An arginine on a helix stood out from the largely hydrophobic site on this Streptomyces STAS domain-containing protein, offering a positive charge to the starting nanobody. All structures and binding outcomes here came from computed models of the complex, and none was measured.

Target sequence: MLQLIGRRDDLVIAALEGEVDFSTSERVRAAGELLLADCRCLVLDTASLTFIDSSGITALLTLWHRLHQQQGALVLAIPDAALRQRMRYLGLDNILCVTTTLHDALAQAQVLTTAPRPRLLQGEAGPT

Starting nanobody, numbered sequentially rather than by an antibody scheme: QVQLQESGGGLVQAGGSLRLSCAASGNTSSILAYGWYRQAPGKERELVASILSVGGTSYADSVKGRFTISRDNAKNTVYLQMNSLKPEDTAVYYCAAGPRVIVDGNRVTFTDGTYWGQGTQVTVSS

Predicted structure:
């Protein structure tokens, strides 16, 4: 399940808790979609995640794709070293931003949300 | 500390409309969701609508299409527009504000630390 724990402008911070598998992954995906209404970056803290399988990883990739369509990002704080290594083996650390701590995830999310947009995309392209 | 003040309840005929207001004051920057609960006599309190600070809304099946939750950020006020009212909507309506919420599928759950208003009576006559 997801616990909404913070918001800073268009950055949303949530905890992913418990088990995420074939029986729960659709509810996790749907919960994540509810958080993305006006979200540029979603930070997921996985410190209380006890289990995740391929169904759970697919749910996270679905949320990443949703954010990517709106030029956003998904950042995962993964303190569990085995899960970080699994993300690396699957090549997912090149798609998802993975950090060890929530502090580092928030720092990375700040960089991603404060990057200037191209000038032509930010408005009606006026000078100044 | 967050204080919630509800208004807008009253007596209305079936098919009519009411708009409830919930004005929030105090340290509202910590609030991540607002909700409207209702409790009819002899029944458990139920969540009828919620709005996340990120804009996402959810509704109980019994009120979908008839009730609309909204928020005016400038006024720190949350509204419940209730249309096509039925006698079954008769209840005390409570505003809730949560610094934490659990989201599971489309269901929002307000947890420990939730702030509550005093309640406003809505009575729908047939």
């Amino acid at each position: 399940m997801l616990q909404l724990i913070g918001r800073r402008d268009d950055l949303v911070i949530a905890a992913l808790e418990g088990e995420v598998d074939f029986s729960t992954s659709e509810r996790v995906r749907a919960a994540g979609e509810l958080l993305l209404a006006d979200c540029r970056c979603l930070v997921l803290d996985t410190a209380s995640l006890t289990f995740i399988d391929s169904s759970g990883i697919t749910a996270l990739l679905t949320l990443w794709h949703r954010l990517h369509q709106q030029q956003g990002a998904l950042v995962l704080a993964i303190p569990d070293a085995a899960l970080r290594q699994r993300m690396r083996y699957l090549g997912l650390d090149n798609i998802l931003c993975v950090t060890t701590t929530l502090h580092d995830a928030l720092a990375q999310a700040q960089v991603l949300t404060t990057a200037p947009r191209p000038r032509l995309l930010q408005g009606e392209a006026g000078p100044t | 500390q967050v204080q919630l003040q509800e208004s807008g309840g009253g007596l209305v005929q079936a098919g009519g409309s009411l708009r409830l207001s919930c004005a929030a004051s105090g340290n509202t920057s910590s609030i991540l969701a607002y909700g409207w609960y209702r409790q009819a006599p002899g029944k458990e309190r139920e969540l009828v609508a919620s709005i996340l600070s990120v804009g996402g809304t959810s509704y109980a099946d019994s009120v979908k299409g008839r009730f609309t939750i909204s928020r005016d950020n400038a006024k720190n006020t949350v509204y419940l527009q209730m249309n096509s009212l039925k006698p079954e909507d008769t209840a005390v309506y409570y505003c809730a504000a949560g610094p934490r919420v659990i989201v599971d599928g489309n269901r929002v759950t307000f947890t420990d630390g939730t702030y509550w208003g005093q309640g406003t009576q809505v009575t729908v006559s047939s």

That arginine, target R27, formed a salt bridge with binder D104 in CDR3. In the same loop, V101, V103 and G105 made backbone hydrogen bonds to the target's first strand and the helix. CDR1 rested against that strand through L32, while CDR2 residues 52 to 54 reached target R7, V12, L34, L35 and D38. Each design was compared with its parent, the best design up to that point.

## Design 1: V54T, V103L and T109I

With V54T, V103L and T109I together, the nanobody was expected to be a stronger binder, and it became the parent. In CDR2, T54 kept valine's contacts with target V12 and L35 and added a hydrogen bond to the L34 backbone, though contacts with R7 and D38 dropped away. In CDR3, L103 newly reached target L35, while position 109 made no lasting contact before or after. No single change could be credited from this design alone.

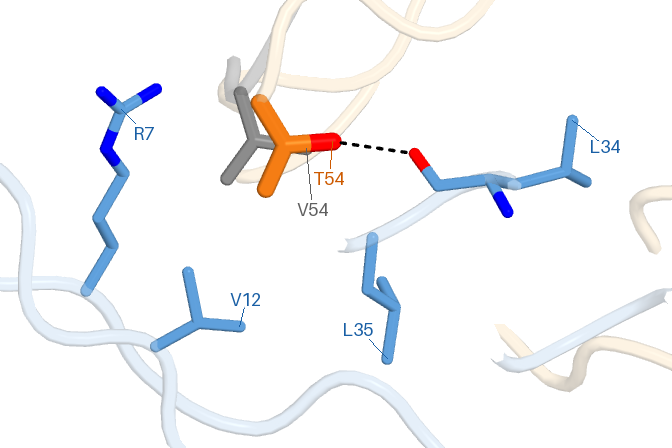
V54T is shown with the old side chain in gray, the new one in orange, and target R7, V12, L34 and L35 in blue. Only one of the repeated predictions is pictured each time, with dashes for its possible hydrogen bonds; the text counts only contacts that most of the models share.

## Design 2: L32Y

L32Y in CDR1 was expected to give a weaker binder and was dropped. Leucine lay against target L4, I5 and G6, and tyrosine touched these plus R7. The wider contact did not explain the loss, though a rigid ring may have fitted the strand less comfortably.

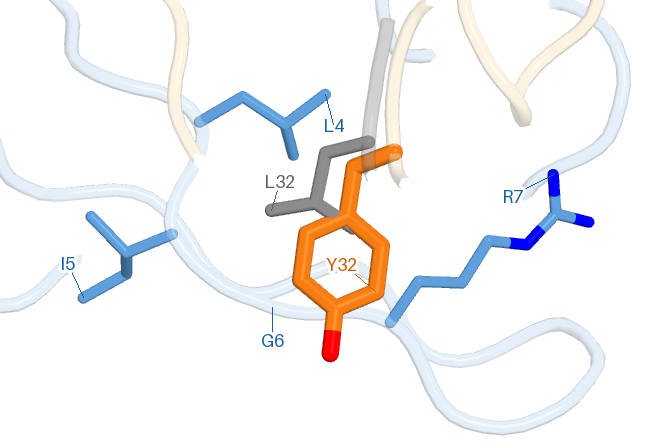
L32Y is shown beside target L4, I5, G6 and R7.

## Design 3: V101E

The CDR3 change V101E left a design expected to bind more weakly, so valine stayed. Glutamate preserved the backbone hydrogen bond with target L4 but lost the packing against it. A charged side chain was probably a poor partner for that leucine.

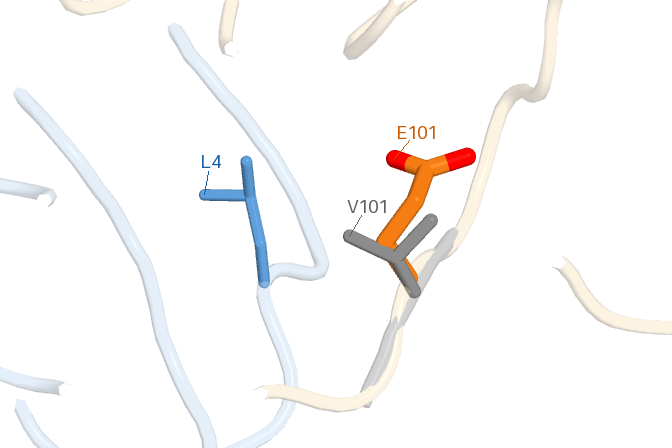
V101E is shown with target L4.

## Design 4: L103I

After L103I in CDR3, predicted binding was about the same, and the parent was retained. Both isomers bonded to the backbone of target L2 and touched A31 and L35, suggesting that the position of the branch mattered little at this size.

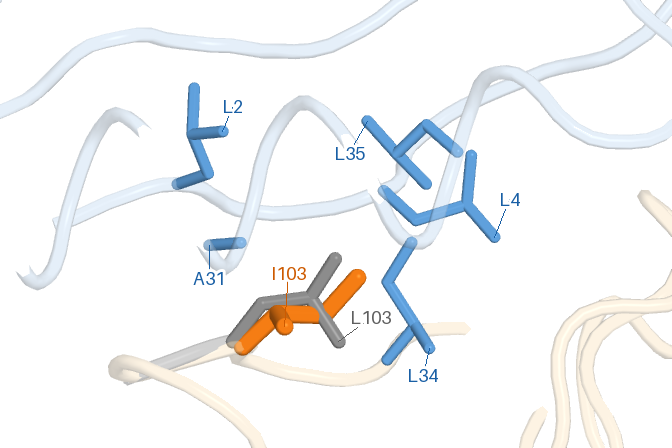
L103I is shown among target L2, L4, A31, L34 and L35.

## Design 5: S53N

S53N in CDR2 was expected to make a stronger binder and was carried forward. Position 53 kept its backbone hydrogen bond to target R7, and the differences appeared elsewhere. Binder T54 gained contact with target L4, and binder L103 with target L2, while binder L32 lost target G6. Asparagine may have helped indirectly, by shifting how the loops settled.

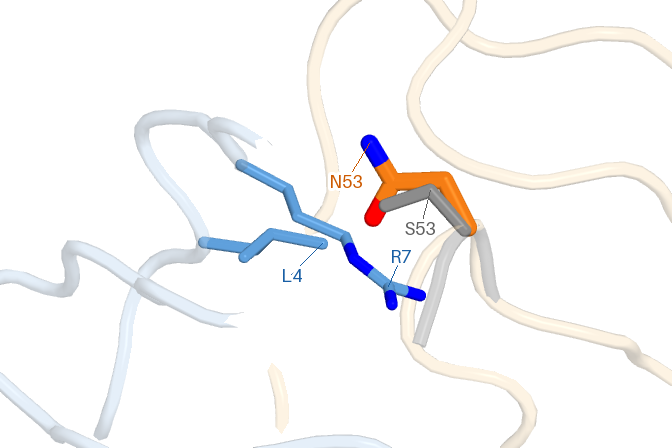
S53N is shown near target L4 and R7.

## Design 6: L32F

With L32F, the design was expected to be a much weaker binder than its parent and was set aside. Phenylalanine kept the contacts with target L4 and I5 and added G6. As with tyrosine, a ring seemed to suit this spot poorly, but the contacts did not account for so large a loss.

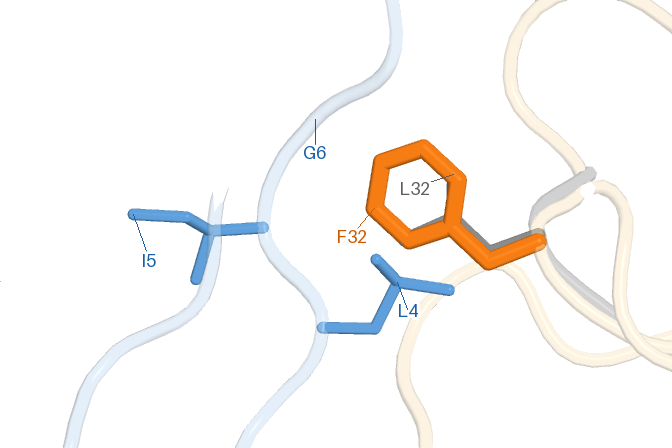
L32F is shown against target L4, I5 and G6.

## Design 7: S30R, T54S and I109T

Combining S30R, T54S and I109T weakened predicted binding, and none was kept. Neither position 30 in CDR1 nor position 109 held a steady target contact in either form. S54 retained the hydrogen bonds to the backbone of target L34 and D38 but no longer touched L4 or V12. Losing threonine's methyl group was a plausible cause, although it was not isolated.

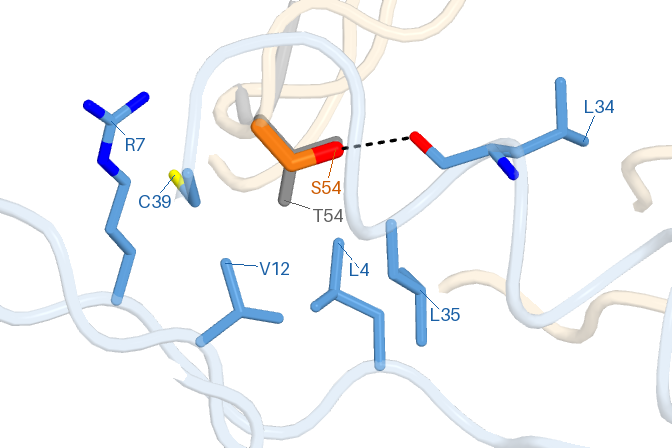
T54S is shown with target L4, R7, V12, L34, L35 and C39.

## Design 8: R100L, L103I and D104L

The CDR3 changes R100L, L103I and D104L were expected to produce a far weaker binder, leaving the parent in place. The complex could not be modelled reliably, so the new contacts were unknown. Binder R100 had only grazed target Q3, and L103I alone had been neutral. Suspicion therefore fell on D104L, since leucine could not form the salt bridge with target R27, but this remained an inference.

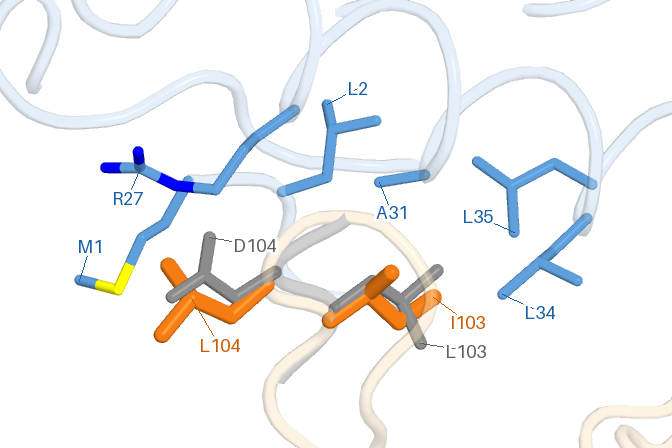
L103I and D104L are laid onto the parent's pose, beside target M1, L2, R27, A31, L34 and L35.

## Design 9: T54L, G55Q and G105Y

A design carrying T54L, G55Q and G105Y was expected to bind much more weakly and was discarded. L54 lost threonine's contacts with target L4, V12, L34 and L35. Binder N53 gave up its bond to target R7 and, along with Q55 and G56, engaged D38, suggesting that bulkier side chains had displaced CDR2. In CDR3, Y105 kept its backbone bonds and lay against target E26, R27 and A30. The loss could not be assigned to one change.

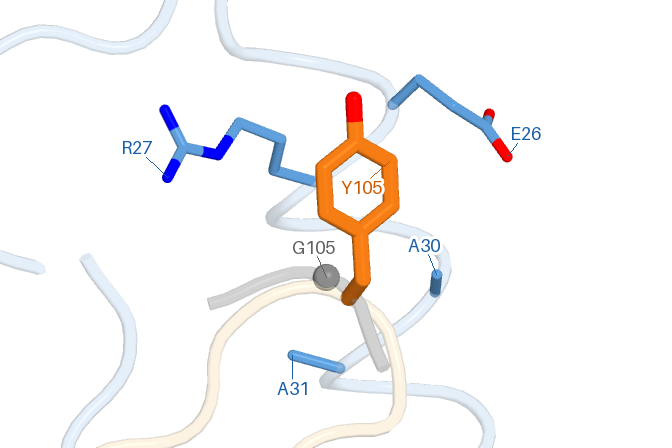
G105Y is shown beside target E26, R27, A30 and A31.

## Design 10: L103V

L103V restored the starting residue, and the result, expected to be a stronger binder, became the parent. Valine kept the backbone bond to target L2 and the contacts with A31 and L35, trading packing against L2 for L34. In CDR2, L52 gained target L35, while T54 gained R7 and moved its hydrogen bond from the L34 backbone to that of L35. Being smaller than leucine or isoleucine, valine may have let both loops sit better against the helix.

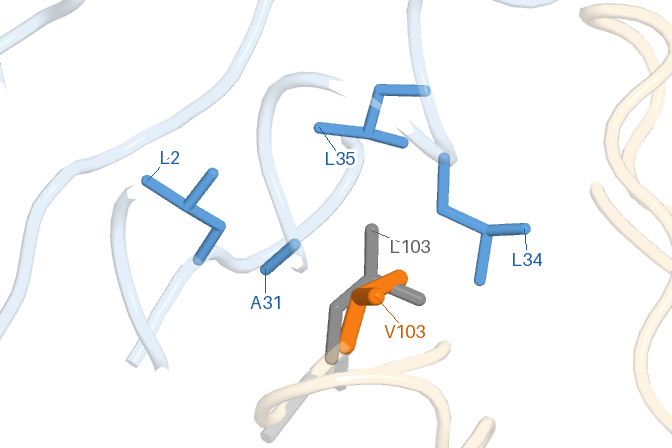
L103V is shown among target L2, A31, L34 and L35.

## Design 11: G105R

G105R in CDR3 was expected to make a far weaker binder, and glycine remained. The backbone bonds to target R27 and A31 survived, but the new side chain lay against R27, bringing two positive charges together. Binder T54 also lost contact with target L35. Repulsion was a likely cause, perhaps compounded by bulk where there had been no side chain.

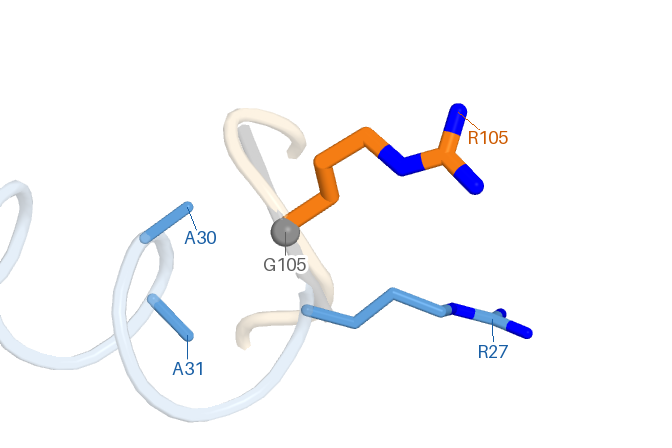
G105R is shown with target R27, A30 and A31.

## Design 12: L32Y on a later parent

Applied to the current parent, L32Y was again expected to weaken binding and was not adopted. Tyrosine kept target L4 and I5, added G6 and formed a hydrogen bond to the I5 backbone. These additions did not explain the result, which again suggested a preference for leucine's shape.

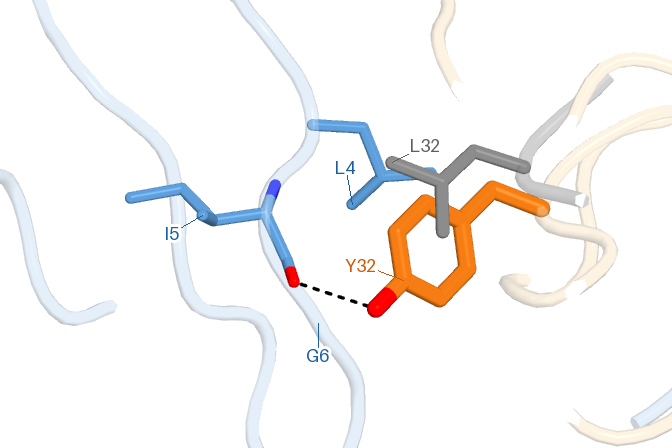
L32Y is shown against target L4, I5 and G6.

## Design 13: T54V

Reverting CDR2 with T54V gave what was expected to be a weaker binder, so threonine stayed. Valine still touched target R7, V12 and L35 and added C39, but lost L4 and the hydrogen bond to the L35 backbone. Binder L52 and V103 also lost contact with target L35. Because valine and threonine are so alike in shape, this single change pointed to the hydroxyl as the useful feature.

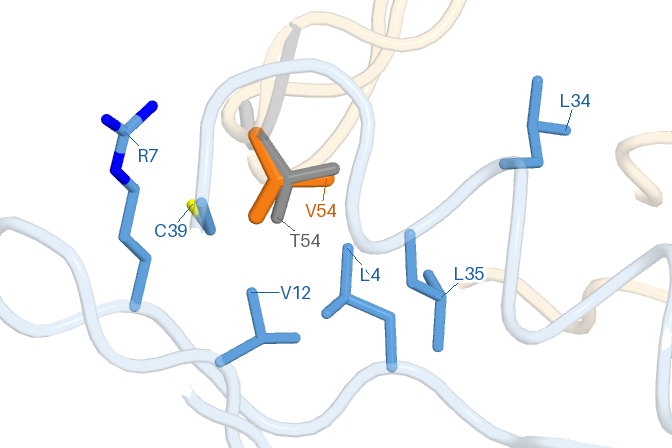
T54V is shown with target L4, R7, V12, L34, L35 and C39.

## Design 14: R100K

R100K in CDR3 left expected binding essentially unchanged, and the parent stood. Arginine and lysine each only brushed target Q3, consistent with a peripheral position that accepted either positive side chain.

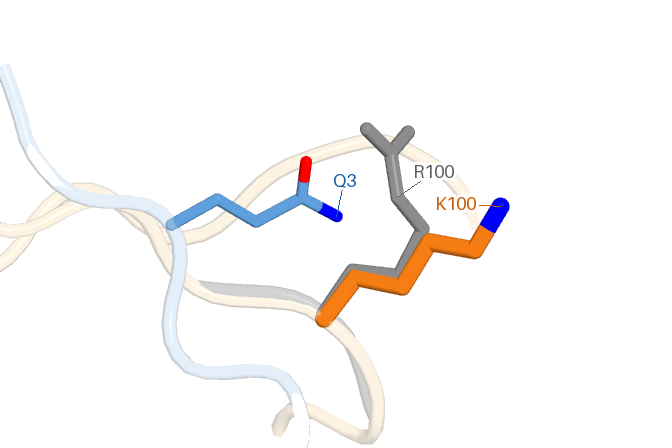
R100K is shown near target Q3.

## Design 15: L32F, G55Q and D104N

Together, L32F, G55Q and D104N were expected to yield a much weaker binder and were rejected. No dependable model of the complex emerged. In the parent, L32 had touched target L4 and I5, G55 had skimmed R7, A37 and D38, and D104 had touched M1 and paired with R27. L32F had already been costly alone and D104N removed the salt bridge's negative charge, but the three effects could not be separated.

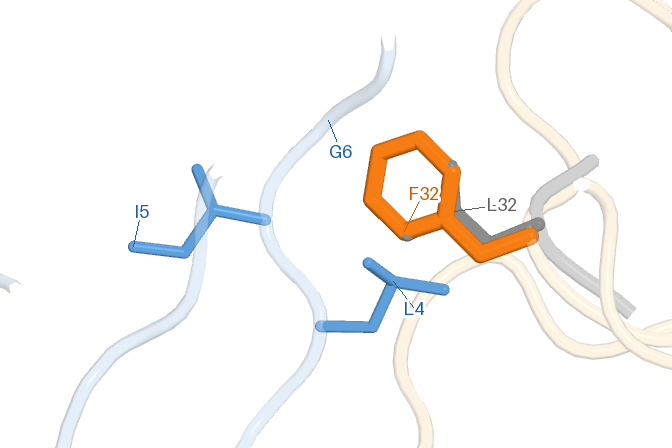
L32F is shown with target L4, I5 and G6.

## What the predictions favored

Design 10 was the best overall, with a confidently modelled interface, and was expected to be a much stronger binder than the starting nanobody. It differed from the start by S53N, V54T and T109I.

Final sequence: QVQLQESGGGLVQAGGSLRLSCAASGNTSSILAYGWYRQAPGKERELVASILNTGGTSYADSVKGRFTISRDNAKNTVYLQMNSLKPEDTAVYYCAAGPRVIVDGNRVIFTDGTYWGQGTQVTVSS

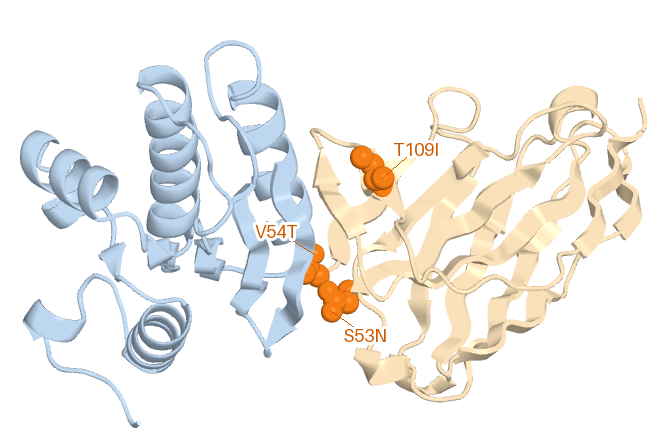
The whole final complex is shown with the target in pale blue, the binder in pale orange, and side chains that differ from the start as orange spheres.

The predictions favored compact side chains around a set of backbone hydrogen bonds. In CDR3, that meant hydrophobic V101 against target L4, I102 against M1 and Q3, and V103, in preference to leucine or isoleucine, against A31, L34 and L35. Glycine suited position 105, and acidic D104 complemented target R27, although D104 was never changed alone.

In CDR2, the favored arrangement had L52 on target L34 and L35, asparagine at 53, and threonine at 54, which combined hydrophobic packing with a hydrogen bond to the target backbone. In CDR1, leucine was preferred at 32. Position 100 tolerated lysine, and I109 had no demonstrated role.

The predictions argued against aromatic rings at binder position 32, glutamate at 101 and arginine at 105. Less certainly, because those changes came in groups, they also disfavored added bulk at 54 and 55 and loss of the charge at 104. Touching more of this target often went with weaker predicted binding, so fit appeared to matter more than reach.